# Side-chain swaps in a nanobody against an alpha/beta fold hydrolase

The starting design was a 122-residue nanobody, modelled against a patch of helix and loop on an alpha/beta fold hydrolase from Oscillatoriophycideae. Every structure and binding outcome here came from computation, not measurement.

Target, possibly a single domain: MHSTPLLLIHPIGVGLSRQFWHRFCSAWYQSGCTNPIYNPDLLGCGESEMPHIAYTPADWAAQLQHFLQTVIQKPVTLVVQGALLPVALELVQLQTQPNLIQKVALHNESMIEE

Starting nanobody: QVQLVESGGGVVQAGGSLRLSCAASGSDFSIFLVAWYRQAPGNVRRLVAAILLYGGRTNYEDSVRGRFTISRDNAENTVSLQMNSLKPEDTAIYYCNVKAYPRRSGDEYSSWGQGTQVTVSS

Computed backbone of the complex, before any changes:
Amino acid sequence: MHSTPLLLIHPIGVGLSRQFWHRFCSAWYQSGCTNPIYNPDLLGCGESEMPHIAYTPADWAAQLQHFLQTVIQKPVTLVVQGALLPVALELVQLQTQPNLIQKVALHNESMIEE
Amino acid sequence: QVQLVESGGGVVQAGGSLRLSCAASGSDFSIFLVAWYRQAPGNVRRLVAAILLYGGRTNYEDSVRGRFTISRDNAENTVSLQMNSLKPEDTAIYYCNVKAYPRRSGDEYSSWGQGTQVTVSS
């Protein structure tokens, strides 16, 4: 039986991207866990050529719903940096049948963690 | 890879209209964002318009707002840029850019078209 995939939601801020989760991912695999990890950059992050639009939580939720439906295609545990809880809540409200969110876990680390 | 074909460029008089199209092909990608950029001679490539394919939200550069409309044709898997009330300063090479996820991968992929020339004469 394969472990439930993790979908990571990184915080928004100057210079923040999926790189926020680097230490988490390293620790996760060093502990022997085999869950697949999906760690996409949110719209407007990580890419220098991304259109400079004022993205909203609804935009990010729609992005992640699309990602769930077309890339992952199976139920996940969401791992959410606490400031992004509004995005996770929007995403939960977008679920249909089948529901692709099995669990939501909050990760409440400081954005200035080193 | 996603392959892009732009079309619809050409020469038009000021006040005229053109419709650019961007057709994407590739069976292993899920496109989530399409943008049009333009590059005038001697200038950097600049965003003109963008559309988020889920939710349909659009954005425009201020100088084209109200004149240009970006839209998706769901039946043809194409994105179009309707350009009305064209001005000489709209003269540029127009590029289509897509952001996509490869199927079964979390990596983001970006692809550019070859560009199509738009020339607006006085």
């Amino acid at each position: 039986m394969h472990s439930t995939p993790l979908l990571l939601i990184h915080p928004i801020g100057v210079g923040l991207s999926r790189q926020f989760w680097h230490r988490f991912c390293s620790a996760w695999y060093q502990s022997g866990c085999t869950n697949p990890i999906y760690n996409p950059d949110l719209l407007g992050c990580g890419e220098s050529e991304m259109p400079h639009i004022a993205y909203t939580p609804a935009d990010w939720a729609a992005q992640l719903q699309h990602f769930l439906q077309t890339v992952i295609q199976k139920p996940v545990t969401l791992v959410v940096q606490g400031a992004l809880l509004p995005v996770a809540l929007e995403l939960v409200q977008l679920q249909t049948q089948p529901n692709l969110i099995q669990k939501v876990a909050l990760h409440n680390e400081s954005m200035i963690e080193e | 890879q996603v392959q892009l074909v732009e079309s619809g460029g050409g020469v038009v008089q000021a006040g005229g209209s053109l419709r650019l199209s961007c057709a994407a092909s590739g069976s292993d990608f899920s496109i989530f964002l399409v943008a049009w950029y333009r590059q005038a001679p001697g200038n950097v490539r600049r965003l003109v318009a963008a559309i988020l394919l889920y939710g349909g939200r659009t954005n425009y550069e201020d100088s084209v707002r109200g004149r240009f409309t970006i839209s998706r044709d769901n039946a043809e898997n194409t994105v179009s840029l309707q350009m009305n009330s064209l001005k000489p300063e709209d003269t540029a090479i127009y590029y289509c850019n897509v952001k996509a996820y490869p199927r079964r991968s979390g990596d983001e992929y970006s692809s550019w078209g070859q560009g199509t020339q738009v020339t607006v004469s006085s």

Numbering is sequential along each chain, with no antibody scheme. The binder's Leu33, Leu47 and Ala50 gathered around Pro51 in the target's loop, while its Ser30, Phe32, Tyr54 and Tyr101 met His66 on the target's helix. Between these patches, binder Leu52 lay against target Leu43, Tyr55 and Asp59, and binder Arg57 formed a salt bridge with that aspartate.

Each candidate carried one swap in the template, meaning the best nanobody so far.

## Glu108 to Pro

The predicted outcome of Glu108 to Pro was essentially no change in binding, so the template stayed. This CDR3 glutamate had only grazed target Glu47 and Met50, and proline similarly grazed Glu47 and Ser48. Such a peripheral position apparently tolerated both lost charge and a stiffer backbone.

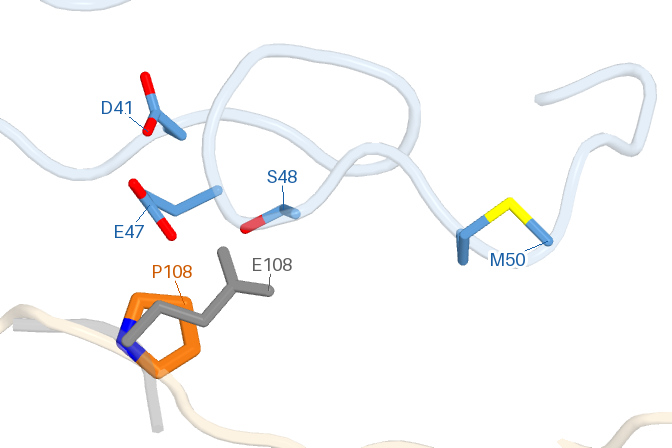
Glu108 to Pro, with the old side chain gray, the new one orange, and target Asp41, Glu47, Ser48 and Met50 blue. The close-ups each come from a single predicted structure, whose polar contacts are dashed; the text counts only contacts that most of the models share.

## Glu108 to Trp

Against the template, Glu108 to Trp roughly tied on predicted affinity and was not kept. The large ring turned glancing contact with target Glu47 and Met50 into packing. Binder Phe32 also reached Met50, and binder Ser110 hydrogen-bonded to target Glu49, but binder Tyr101 left target His66. The added contacts brought no clear net benefit.

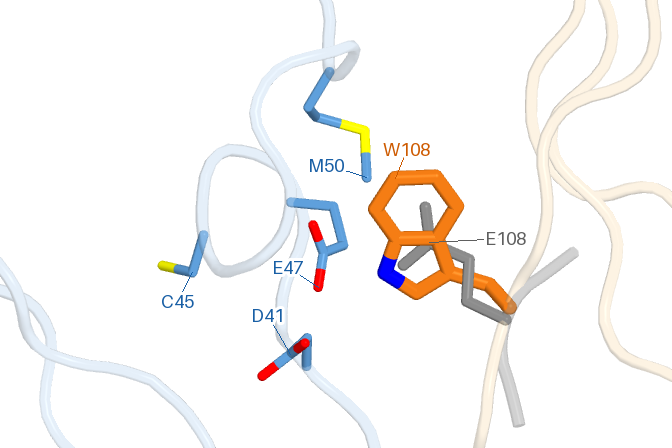
Glu108 to Trp beside target Asp41, Cys45, Glu47 and Met50.

## Ser30 to Ala

In silico, affinity declined with Ser30 to Ala. This CDR1 serine had hydrogen-bonded to target His66 and rested against Thr70. The candidate could not be placed reliably, but alanine's lack of a hydroxyl offered a likely explanation.

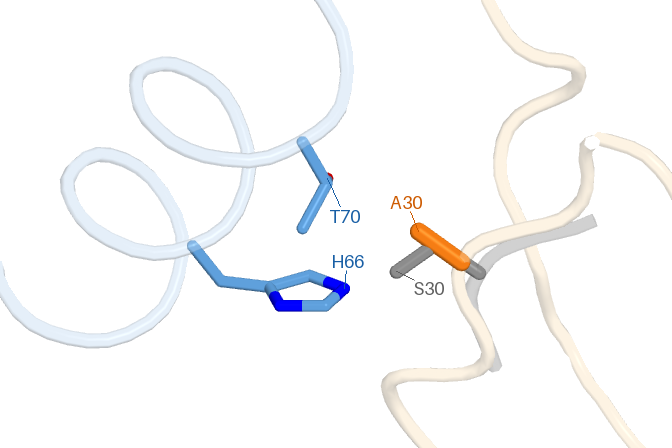
Ser30 to Ala beside target His66 and Thr70.

## Arg104 to Leu

In the predictions, Arg104 to Leu appeared to compromise binding. The CDR3 arginine had merely brushed target Val71, and the leucine candidate gave no dependable pose. The contacts did not explain the loss.

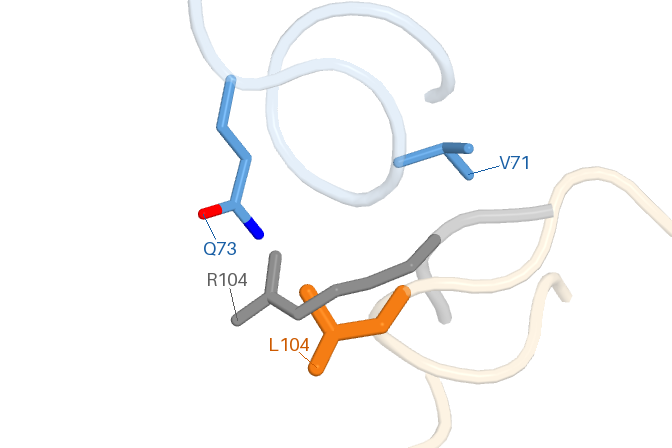
Arg104 to Leu near target Val71 and Gln73.

## Tyr101 to Phe

The computed effect of Tyr101 to Phe on binding was negative. This CDR3 tyrosine had packed against target His66, Phe67 and Val71 while hydrogen-bonding to Gln63. Phenylalanine kept the ring without the hydroxyl, suggesting that the bond mattered, although the new pose was uncertain.

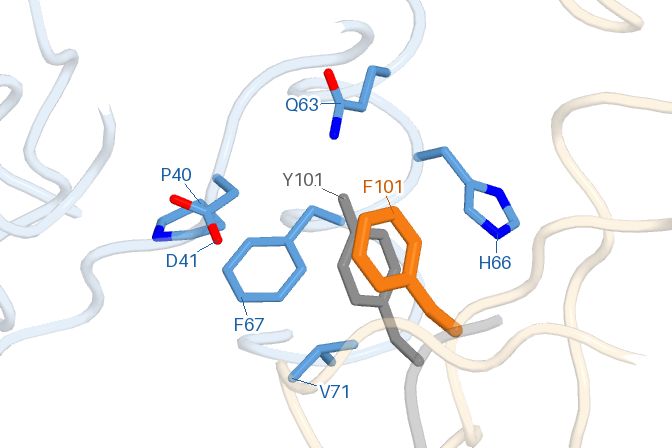
Tyr101 to Phe among target residues including Gln63, His66, Phe67 and Val71.

## Ala35 to Asp

Once Ala35 to Asp was in the sequence, predicted affinity was lower. The small CDR1 alanine had sat just within reach of target Pro51. No trustworthy pose emerged, but a charged group may have been costly to bury beside that nonpolar ring.

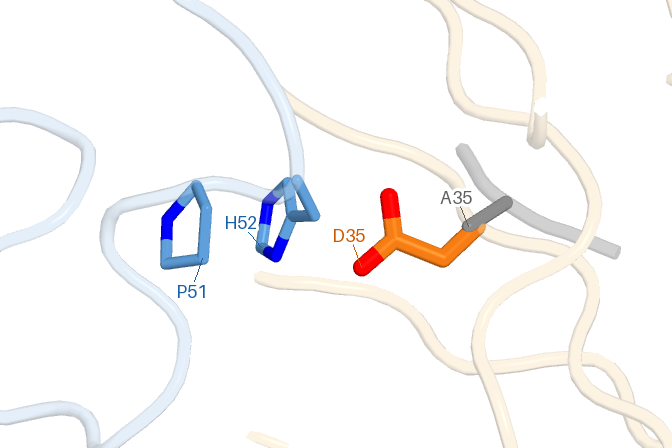
Ala35 to Asp near target Pro51 and His52.

## Lys99 to Arg

Lys99 to Arg left modelled engagement of the target about the same and was set aside. The CDR3 lysine had leaned on target Met50, whereas arginine hydrogen-bonded to the backbone of target Glu47. With the charge preserved, this looked like an even trade.

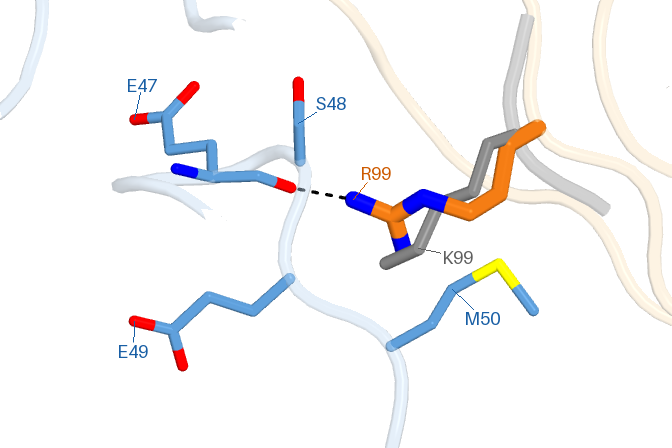
Lys99 to Arg beside target Glu47, Ser48, Glu49 and Met50.

## Lys99 to Phe

Lys99 to Phe won on predicted affinity, and this candidate became the template. Where lysine had packed only against target Met50, the ring spread across Ser48, Glu49, Met50 and Pro51. Binder Phe32 and Leu33 also closed onto Met50, although binder Tyr101 lost its packing with target His66. A flat, uncharged surface probably suited this loop better than either lysine or arginine.

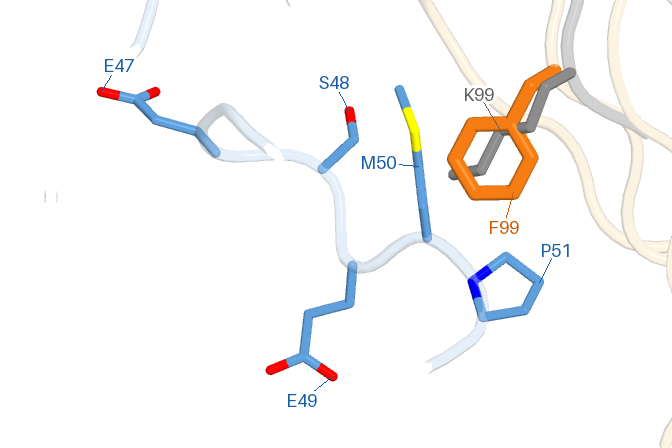
Lys99 to Phe alongside target residues Glu47 through Pro51.

## Leu33 to Lys

With Leu33 to Lys, computed affinity fell far below the template's. This CDR1 leucine had nestled against target Met50 and Pro51. The candidate had no reliable placement, plausibly because lysine brought a charge into a hydrophobic contact.

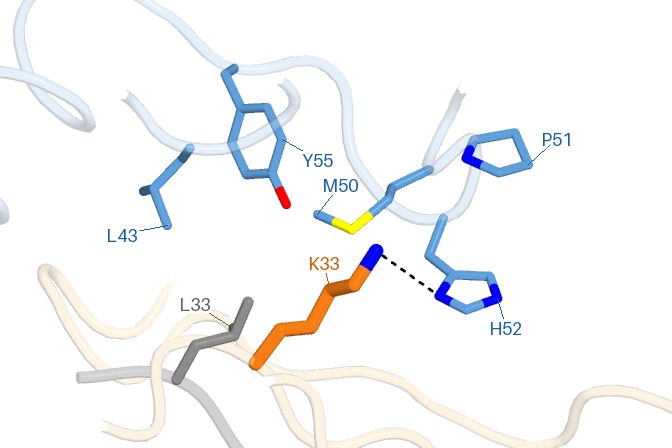
Leu33 to Lys among target Leu43, Met50, Pro51, His52 and Tyr55.

## Leu52 to Tyr

Leu52 to Tyr appeared to compromise modelled binding severely. The CDR2 leucine had fitted against target Leu43, Tyr55 and Asp59. A longer, rigid ring may have overfilled that space, though there was no convincing pose in which to check.

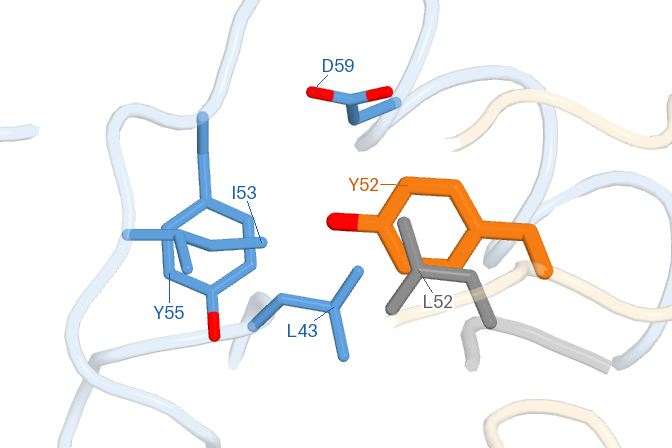
Leu52 to Tyr beside target Leu43, Ile53, Tyr55 and Asp59.

## Ser105 to Phe

The predicted effect of Ser105 to Phe on binding was about neutral, and serine stayed. That CDR3 residue had lightly touched target Phe67 and Val71, while phenylalanine made no consistent contact. The added hydrophobic surface seemingly found no partner.

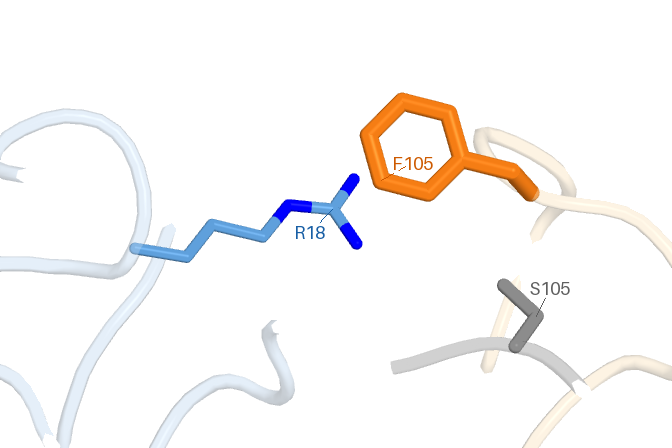
Ser105 to Phe with target Arg18, showing the old binder laid onto the new pose.

## Leu33 to Tyr

Once Leu33 to Tyr was introduced, expected affinity was far lower. Leucine's packing against target Met50 and Pro51 gave way to an uncertain pose. Since neutral tyrosine fared badly as lysine had, charge alone could not explain this position's sensitivity, and size or shape probably mattered too.

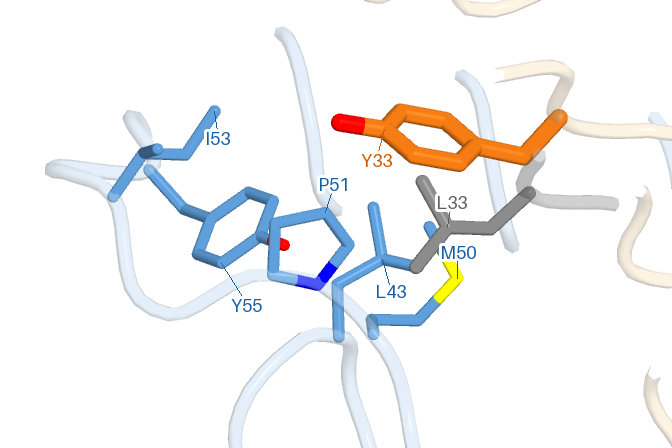
Leu33 to Tyr among target Leu43, Met50, Pro51, Ile53 and Tyr55.

## Ser105 to Thr

The outcome of Ser105 to Thr was an improvement in predicted engagement, and it joined Phe99 in the template. Both serine and threonine only skimmed target Phe67 and Val71, so the contacts left the gain unexplained. Threonine's small, branched side chain might have steadied CDR3 in a way phenylalanine did not.

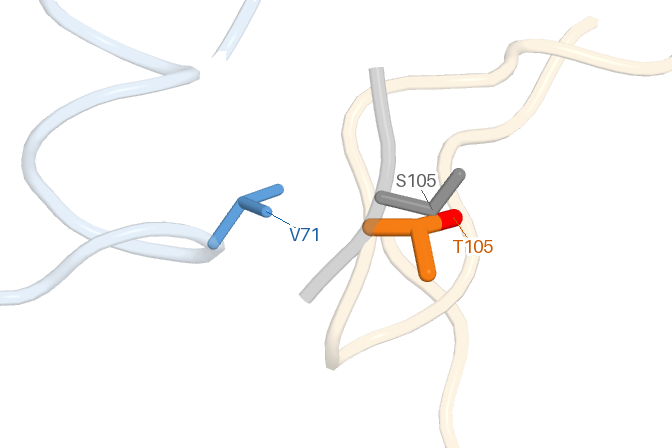
Ser105 to Thr near target Val71.

## Pro102 to Val

Pro102 to Val won on predicted affinity by a wide margin and was carried forward. Either residue made only faint contact with target Val71, and the changes lay elsewhere. Relative to the template, target His66 gained a hydrogen bond with binder Ile31's backbone and packing from binder Phe32. Binder Arg103 also hydrogen-bonded to the backbone of target Thr70.

In exchange, binder Asp107 lost its salt bridge to target Arg18, and binder Glu108 lost packing with target Ser48 and Met50. Removing proline's backbone constraint may have let CDR3 and its neighbors settle better against the helix.

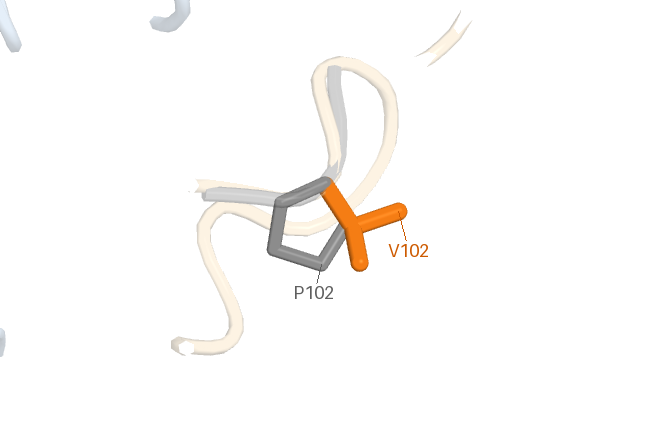
Pro102 to Val, with no target residue close enough to be drawn.

## Leu33 to Ile

In silico, affinity declined with Leu33 to Ile. Isoleucine kept target Met50 and Pro51 and added Leu43, but binder Leu52 exchanged Leu43 for target Tyr55. Binder Phe32 also lost target His66, and binder Arg103 lost its bond to target Thr70. Merely moving a side-chain branch seemed enough to disturb the wider interface.

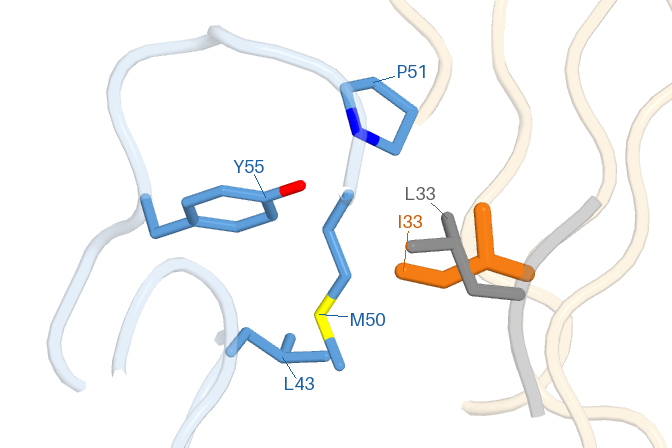
Leu33 to Ile among target Leu43, Met50, Pro51 and Tyr55.

## Gly55 to Asn

The modelled effect of Gly55 to Asn on binding was negative. This CDR2 glycine had made no lasting target contact, whereas asparagine rested on target Ala62. That contact did not account for the loss; perhaps the loop needed glycine's backbone freedom.

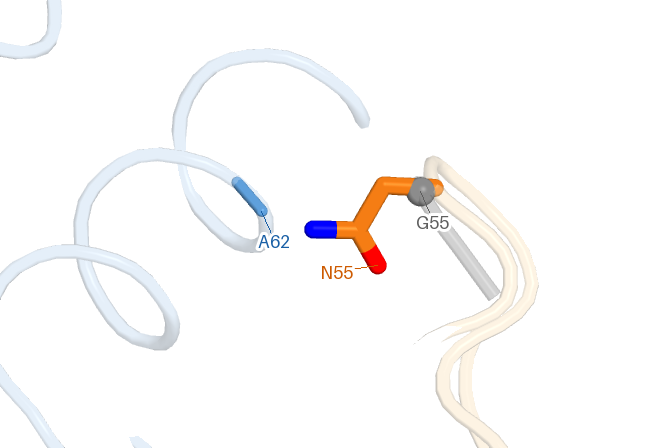
Gly55 to Asn beside target Ala62.

## Lys99 to Phe, Pro102 to Val and Ser105 to Thr together

The best design carried these three CDR3 swaps. Its predicted binding was far better than the starting design's, and its interface was modelled with confidence.

Final nanobody: QVQLVESGGGVVQAGGSLRLSCAASGSDFSIFLVAWYRQAPGNVRRLVAAILLYGGRTNYEDSVRGRFTISRDNAENTVSLQMNSLKPEDTAIYYCNVFAYVRRTGDEYSSWGQGTQVTVSS

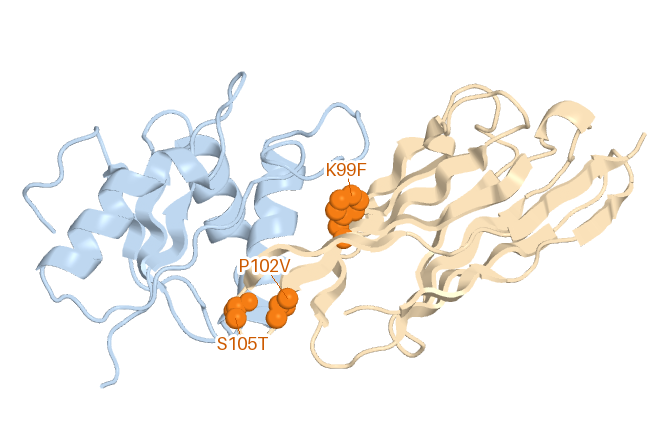
The whole final complex, with the target pale blue, the binder pale orange, and binder side chains Phe99, Val102 and Thr105 as orange spheres.

## What this target wants from a binder

On the target's loop around Met50 and Pro51, the predictions favored closely fitted nonpolar side chains: phenylalanine at binder position 99 and leucine at 33, with Leu47 alongside. Nearby, leucine at binder position 52 suited target Leu43 and Asp59. Binder Arg57 kept its salt bridge to Asp59, though neither it nor Leu47 was varied.

Along the target's helix, they favored hydroxyl-bearing side chains: binder Ser30 for target His66 and Thr70, and binder Tyr101 for target Gln63. The binder's Phe32 and Tyr54, both untested, supplied aromatic packing around His66. At the fringe, valine at binder position 102 and threonine at 105 were preferred, possibly for their effect on loop shape.

The predictions argued most strongly against lysine or tyrosine at binder position 33 and tyrosine at 52. They also disfavored isoleucine at 33, aspartate at 35, asparagine at 55, leucine at 104, and removal of the hydroxyl at 30 or 101.